Editing a minibinder against an HPr domain-containing protein

The target is the HPr domain-containing protein of Desulfobulbaceae bacterium A2.

Target sequence: MREERCLTVCNARGVHCRVATCLKEIADAYPGTISLVTGDQEACCDSVLAVLGLGLERGVQVTVRAEGADVSKVLDAVSTLLAMEQDP

Starting binder sequence: SNGPQKARLLRFIEELLRSEDPNEKRLGIFVDHVVDMVEEMLDEGKEREARRFFEEAIEFIREKSTTERARELVRKFREWFEEALEEYRRNQ

The predicted pose of the binder on its target:
Amino acid sequence: MREERCLTVCNARGVHCRVATCLKEIADAYPGTISLVTGDQEACCDSVLAVLGLGLERGVQVTVRAEGADVSKVLDAVSTLLAMEQDP
Amino acid sequence: SNGPQKARLLRFIEELLRSEDPNEKRLGIFVDHVVDMVEEMLDEGKEREARRFFEEAIEFIREKSTTERARELVRKFREWFEEALEEYRRNQ
């Protein structure tokens, strides 16, 4: 199954190292795939460097794509992380 | 620590962040985050991990851009890393 959501980055420092590390932890625990898409850029969430390379600042919208089993649960986990204003 | 190579890198990052080219802005944001992460790794005594992460970041920049500005970023980023590593080793 494949699903996406459009999310807003709420952390004051954007998707910085701690957020990117938590995204990697979610992706590593998920047997499917998770990626972030913004404009024409895409990053696999299992790569901290690729995620940092998107330059996602506070207030921007990003699309999260998940493919595998239980896509709603993994998209909920990513949604919760990106909605946090404080560092995880 | 804020040695001279870090200061030169940060000034160049500020130039990239002011660029009208969104690719240059993304590279500036990227290197700024990687500097923070490498410094945190070194503060935690993780020299080997910091070096590996830094080298992977260099390859990421080279994959994203072949412009002269990206090559200059790589040179300054590497000069900063060598300065940071020397300081770390002096404090061991």

Every structure and binding outcome here comes from computation, and none from measurement.

1. The starting binder is the first working design. Its Gln5, in helix 1, has no steady contact with the target. Would the Q5P variant be preferred for engaging the target? Result: No, neither is predicted to bind better, and the edit is not kept. Pro5 makes no steady contact either. Proline can disrupt a helix, but is probably tolerated this near the start of the chain.

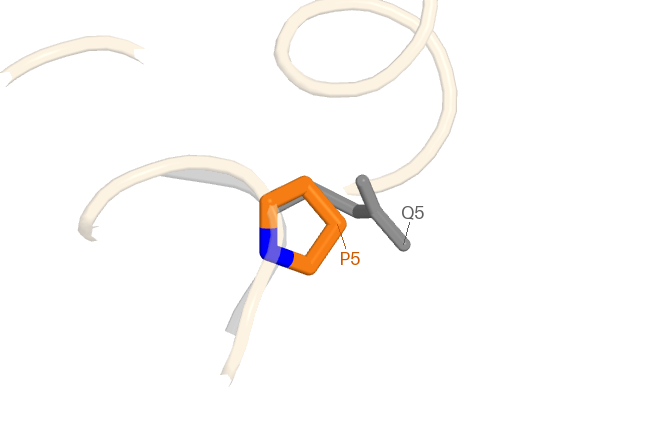
Q5P, with the old side chain gray and the new one orange; target residues, blue in close-ups, are too distant to appear here. Dashes in these pictures mark polar contacts in a single prediction; the text goes by what most predictions agree on, which may be fewer bonds.

2. Binder Arg26, in helix 2, rests against target Gln41 and Leu54. Does R26E make this a weaker binder? Result: Yes, it is predicted to be far weaker, so Arg26 stays. Glu26 hydrogen-bonds to target Gln41 but leaves Leu54, while binder Ile29 and Phe60 lose target Gly55 and Ala50, respectively. One hydrogen bond apparently cannot replace the packing of arginine's long side chain.

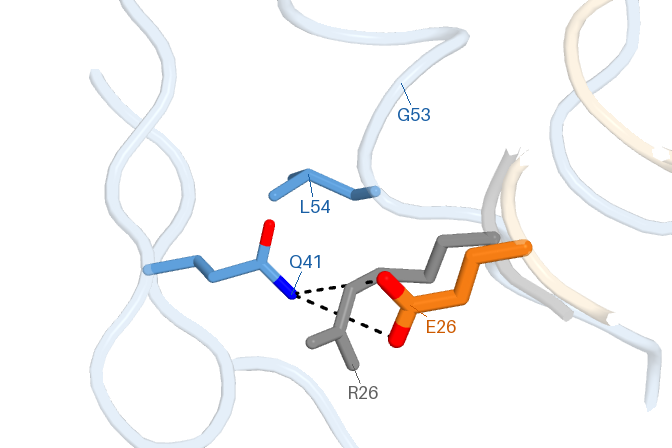
R26E beside target Gln41, Gly53 and Leu54.

3. Binder Glu56, in helix 3, grazes target Leu49, while binder Arg26 lies against target Gln41 and Leu54. After R26E and E56N together, does binding go down? Result: Yes, predicted binding falls sharply, and both edits are dropped. The variant cannot be placed on the target with confidence, so its contacts are unknown. R26E is already damaging alone, which leaves the effect of E56N unresolved.

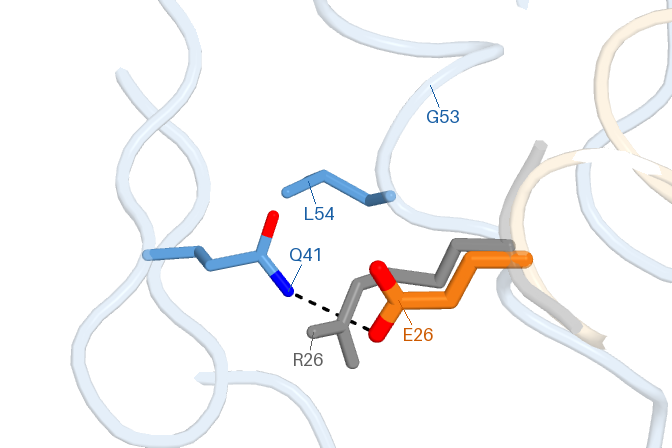
The R26E edit of the paired variant, with target Gln41, Gly53 and Leu54.

4. Binder Phe30, in helix 2, covers target Leu49, Leu52 and Gly53. Would you expect F30D to help the binder engage? Result: No, it is predicted to hinder engagement and is set aside. The binder sits differently on the target, with Asp30 touching only Leu49 of those residues. A short, charged side chain is probably a poor match for this nonpolar patch, where it would shed water without gaining a polar partner.

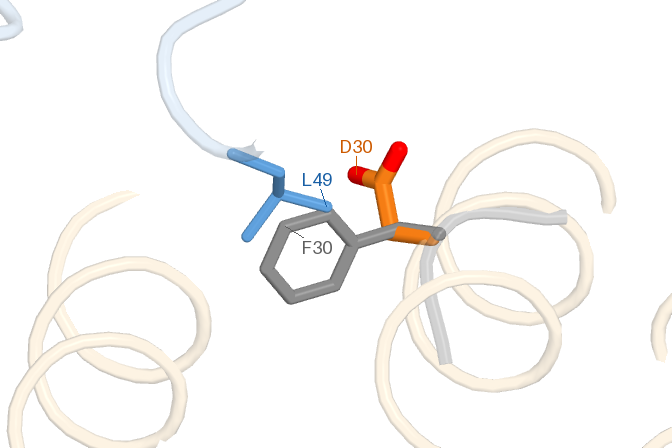
F30D near target Leu49, with the old binder laid onto the new pose.

5. R26G removes the binder side chain that meets target Gln41 and Leu54. Would this variant be preferred over the working design? Result: No, the working design is predicted to bind far better and is retained. Gly26 has no stable target contact, and binder Phe60 loses target Ala50. Lost packing is again a likely cause, and glycine's flexibility may also loosen helix 2.

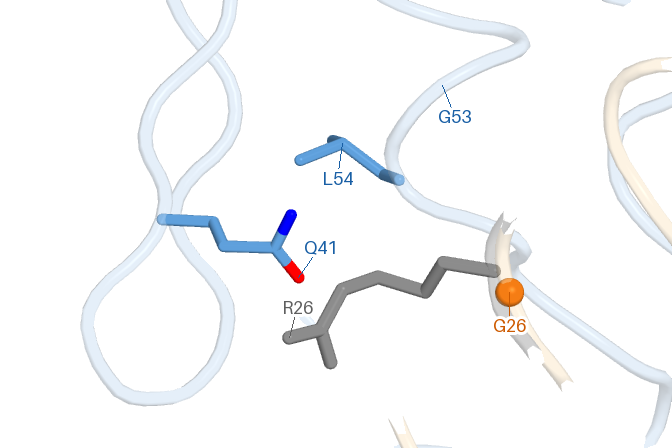
R26G with target Gln41, Gly53 and Leu54.

6. Binder Phe60, in helix 3, lies over target Ala50 and Gly53. Does F60Y weaken the binder? Result: No, predicted binding is about the same, and Phe60 stays. Tyr60 still meets target Gly53, though no longer Ala50. Tyrosine preserves the aromatic ring, and its added hydroxyl seems to bring little benefit or cost.

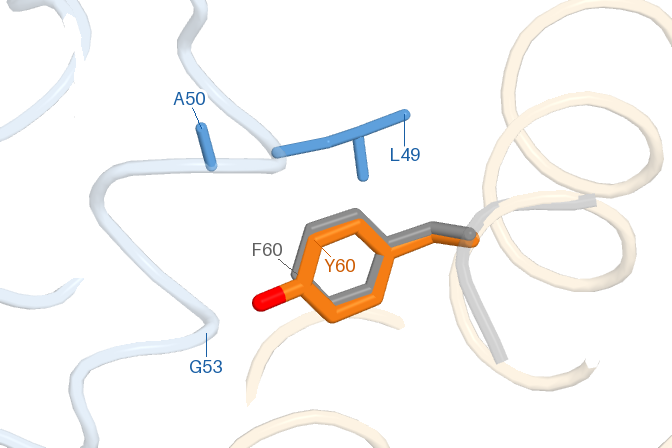
F60Y beside target Leu49, Ala50 and Gly53.

7. Binder Phe53, in helix 3, presses against target Val48 and Leu49. After F53A, does binding drop? Result: No, it stays roughly level in the prediction, and the edit is not adopted. Ala53 only brushes target Leu49, and binder Phe60 loses target Ala50, but binder Asp36 gains a salt bridge with target Arg13. That charge pair may offset the missing ring.

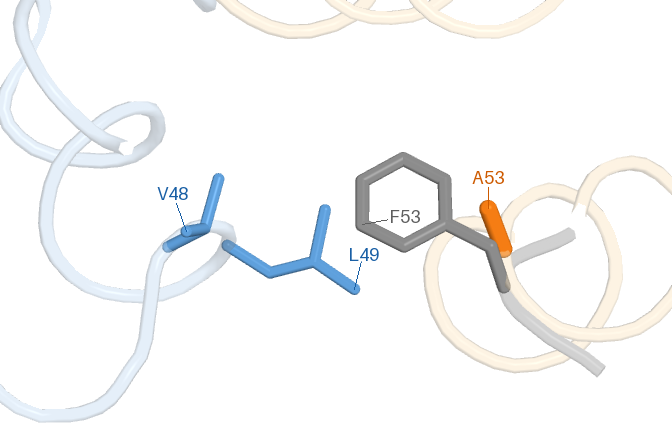
F53A next to target Val48 and Leu49.

8. Binder Phe30 contacts target Leu49, Leu52 and Gly53, while binder Ala57, in helix 3, just reaches that same Leu49. Would you expect F30M with A57R to help engagement? Result: No, the pair is predicted to hinder it greatly and is discarded. No reliable bound arrangement emerges. A large, charged arginine may fit badly beside the target's leucine, but this variant alone cannot separate the two edits.

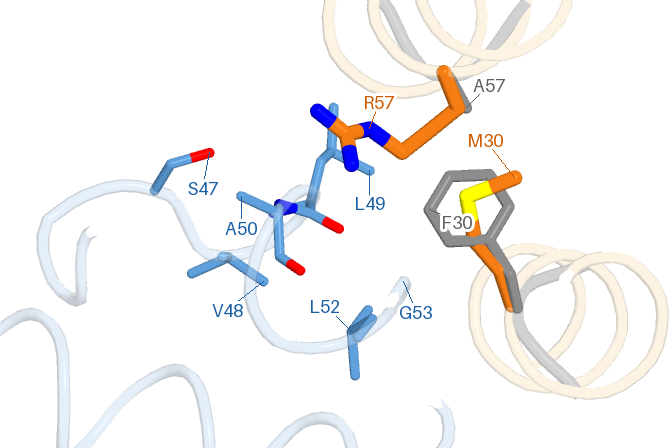
F30M and A57R laid onto the earlier design's pose, with target Ser47, Val48, Leu49, Ala50, Leu52 and Gly53.

9. In helix 2, binder Ile29 touches target Gly55 and Glu57, and its neighbor Phe30 covers target Leu49, Leu52 and Gly53. Would a variant with I29H and F30M be preferred? Result: Yes, it is predicted to bind better and becomes the working design. His29 lies against target Gly53 and Gly55, and Met30 against target Leu49 and Leu52. Binder Glu40 gains a salt bridge with target Arg13. Binder Arg26 trades target Leu54 for Gly53, binder Phe53 trades target Val48 for Cys17, and binder Phe60 leaves target Gly53. Histidine's flat ring may suit the backbone exposed at the glycines, while flexible methionine adapts to the leucines, though neither edit can be credited alone. Since Met30 is acceptable here, A57R becomes the likelier problem in variant 8.

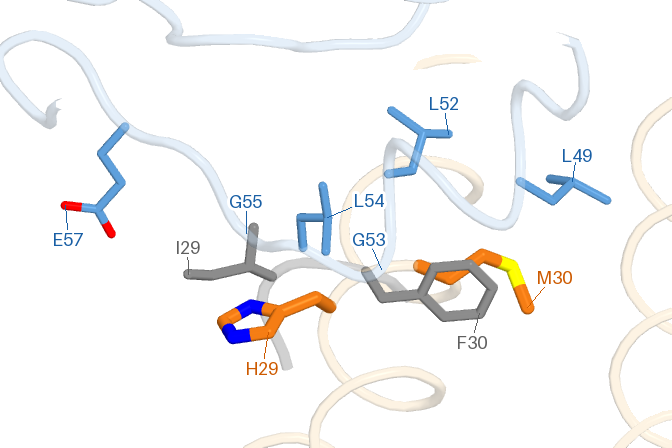
I29H and F30M with target Leu49, Leu52, Gly53, Leu54, Gly55 and Glu57.

10. Binder Pro22, at the beginning of helix 2, makes glancing contact with target Gln41. Does P22L make the binder weaker? Result: Yes, it is predicted to be weaker, so Pro22 remains. Leu22 makes fuller contact with target Gln41, but binder Phe53 loses target Cys17. Proline may set the start of the helix in a way that matters more than the added contact.

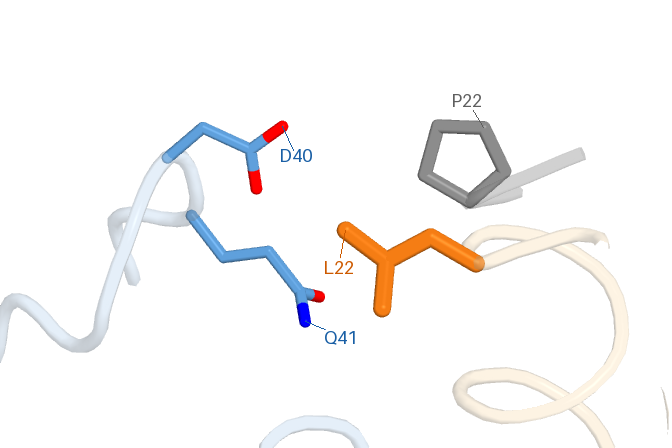
P22L near target Asp40 and Gln41.

11. Binder Phe77, in helix 4, has no lasting contact with the target. After F77L, does binding go down? Result: Yes, computed binding falls steeply, and the edit is rejected. Leu77 also lacks steady contact. Binder Met30 gains target Gly53, but binder His29, Glu40 and Phe53 lose target Gly53, Arg13 and Cys17, respectively. The larger ring plausibly supports the binder's core and thereby positions the helices that face the target.

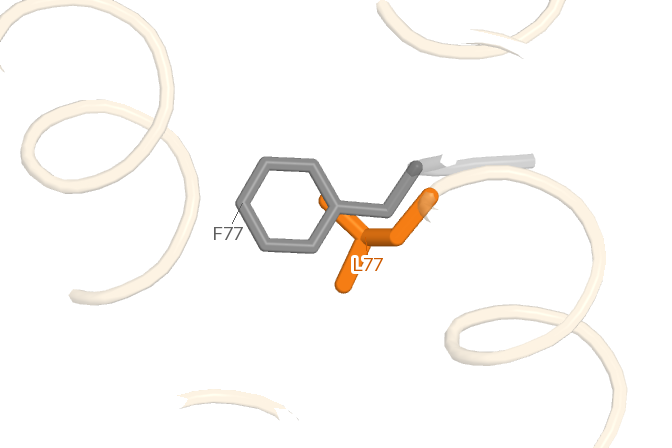
F77L, with no target residue near enough to be drawn.

12. Binder Arg26 now meets target Gln41 and Gly53, and binder Glu40, also in helix 2, forms salt bridges with target Arg13 and Arg18. Would you expect R26K with E40D to help? Result: No, the pair is predicted to hinder engagement severely, and neither edit is kept. Lys26 hydrogen-bonds to target Gln41 and touches Leu54, while Asp40 has no steady partner on the target. Binder Met37 gains target Val48, but binder His29 and Phe53 lose target Gly53 and Cys17, respectively. Both edits preserve charge, so reach and shape probably matter. Aspartate may be too short for the salt bridges, though each edit's share is unknown.

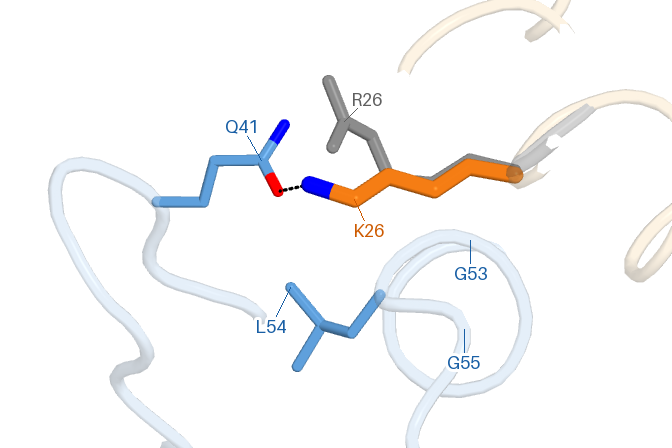
R26K with target Gln41, Gly53, Leu54 and Gly55, the old binder laid onto the new pose.

13. E40K reverses the charge of the binder residue paired with target Arg13 and Arg18. Would this variant be preferred over the working design? Result: No, the working design has far better predicted binding, and Glu40 stays. Both of its salt bridges vanish, Lys40 puts a positive charge near target Arg18, and binder Met30 loses target Leu52. Exchanging attraction for repulsion is the likely cause.

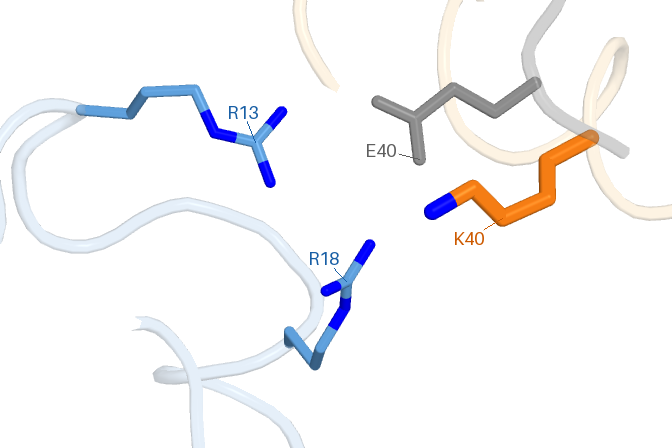
E40K beside target Arg13 and Arg18.

14. Binder Arg48, in helix 3, makes no consistent target contact. Does R48E weaken the binder? Result: No, modelled binding is essentially unchanged, and the working design stands. Glu48 finds no steady target partner either. Reversing a charge seems to matter little at this position, presumably because it pairs with nothing across the interface.

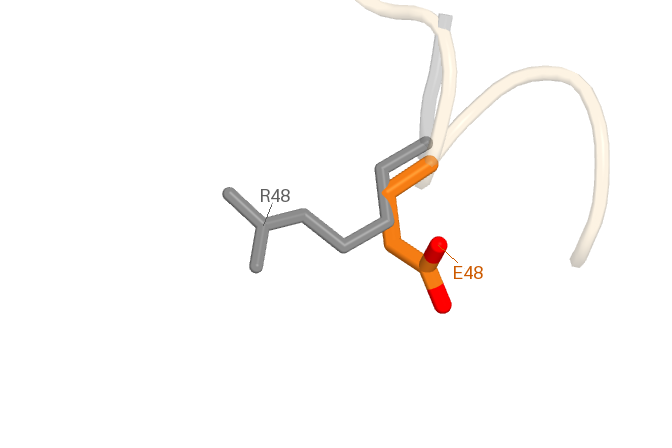
R48E, with no target residue close enough to show.

15. Binder Glu56 only skims target Leu49. After E56A, does binding decline? Result: Yes, predicted binding declines greatly, so Glu56 is retained. Ala56 skims the same leucine, but binder Glu40 loses its salt bridge with target Arg13, and binder Phe53 loses target Cys17. The contacts at position 56 do not explain so large an effect, which may be indirect.

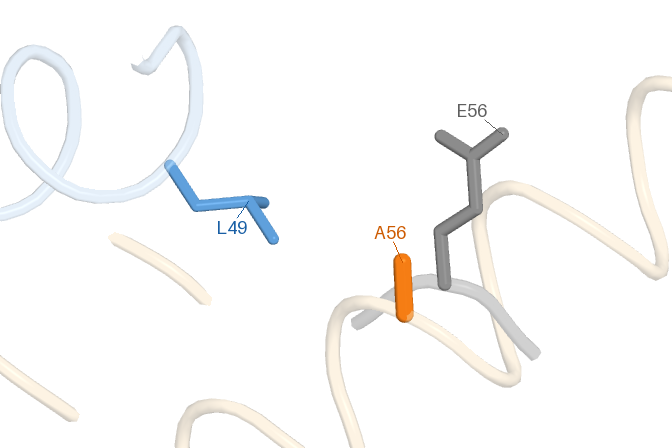
E56A next to target Leu49.

16. Binder Lys25, in helix 2, has no steady contact with the target. Would you expect K25E to help engagement? Result: Yes, it is predicted to help, and the edit joins the working design. Glu25 lightly touches target Gln41, and binder Met37 gains contact with target Arg18. These small changes do not clearly explain the gain. A negative charge beside binder Arg26 might help to steady this part of the helix.

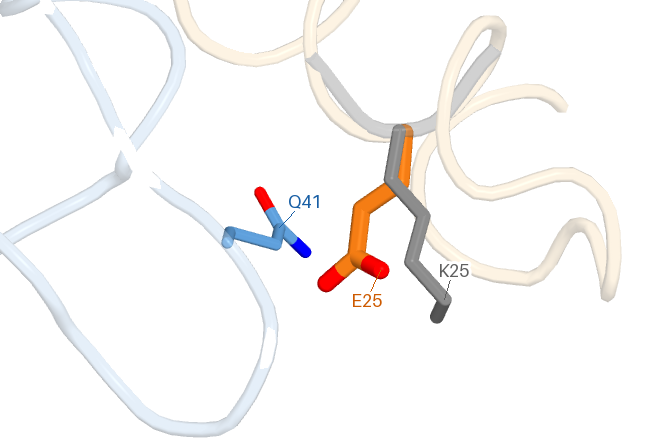
K25E near target Gln41.

The best design overall carries K25E, I29H and F30M. It is predicted to bind better than the starting binder, and its interface is modelled with confidence.

Final binder sequence: SNGPQKARLLRFIEELLRSEDPNEERLGHMVDHVVDMVEEMLDEGKEREARRFFEEAIEFIREKSTTERARELVRKFREWFEEALEEYRRNQ

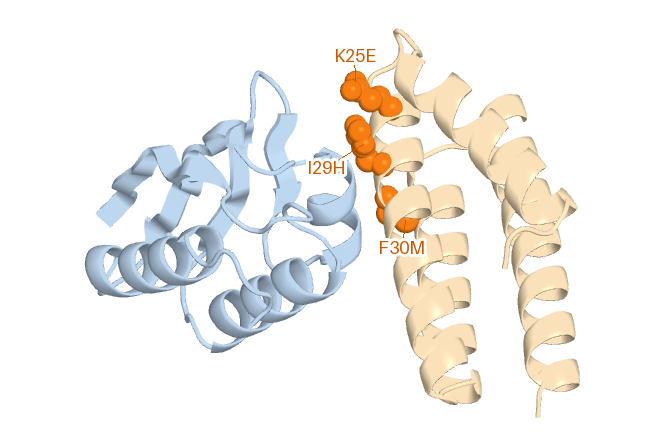
The whole final complex, with the target pale blue, the binder pale orange and the side chains changed by K25E, I29H and F30M as orange spheres.

The predictions favor a binder that covers the target's nonpolar patch with helices 2 and 3. Binder Met30, Phe53, Ala57 and Phe60 surround target Leu49, while binder His33 meets target His16 and Leu52, and binder Met37 meets target Cys17 and Arg18. Binder position 30 favors a nonpolar side chain, with methionine alongside His29 the best combination tried, and position 57 probably needs to stay small. Positions 53 and 60 are more forgiving, accepting alanine and tyrosine, respectively, in the starting binder.

Flanking that patch, the predictions favor arginine at binder position 26, against target Gln41 and Gly53, with glutamate beside it at 25. At the other end of helix 2 they favor acidic side chains with enough reach: binder Glu40 pairs with target Arg13 and Arg18, and binder Glu44 with target Arg18.

In the binder, the predictions argue against aspartate at 30, glutamate or glycine at 26, a positive charge at 40, and the charge-preserving pair R26K and E40D. They also favor keeping Pro22, Glu56 and Phe77, whose replacements lower predicted binding even though these residues touch the target little or not at all.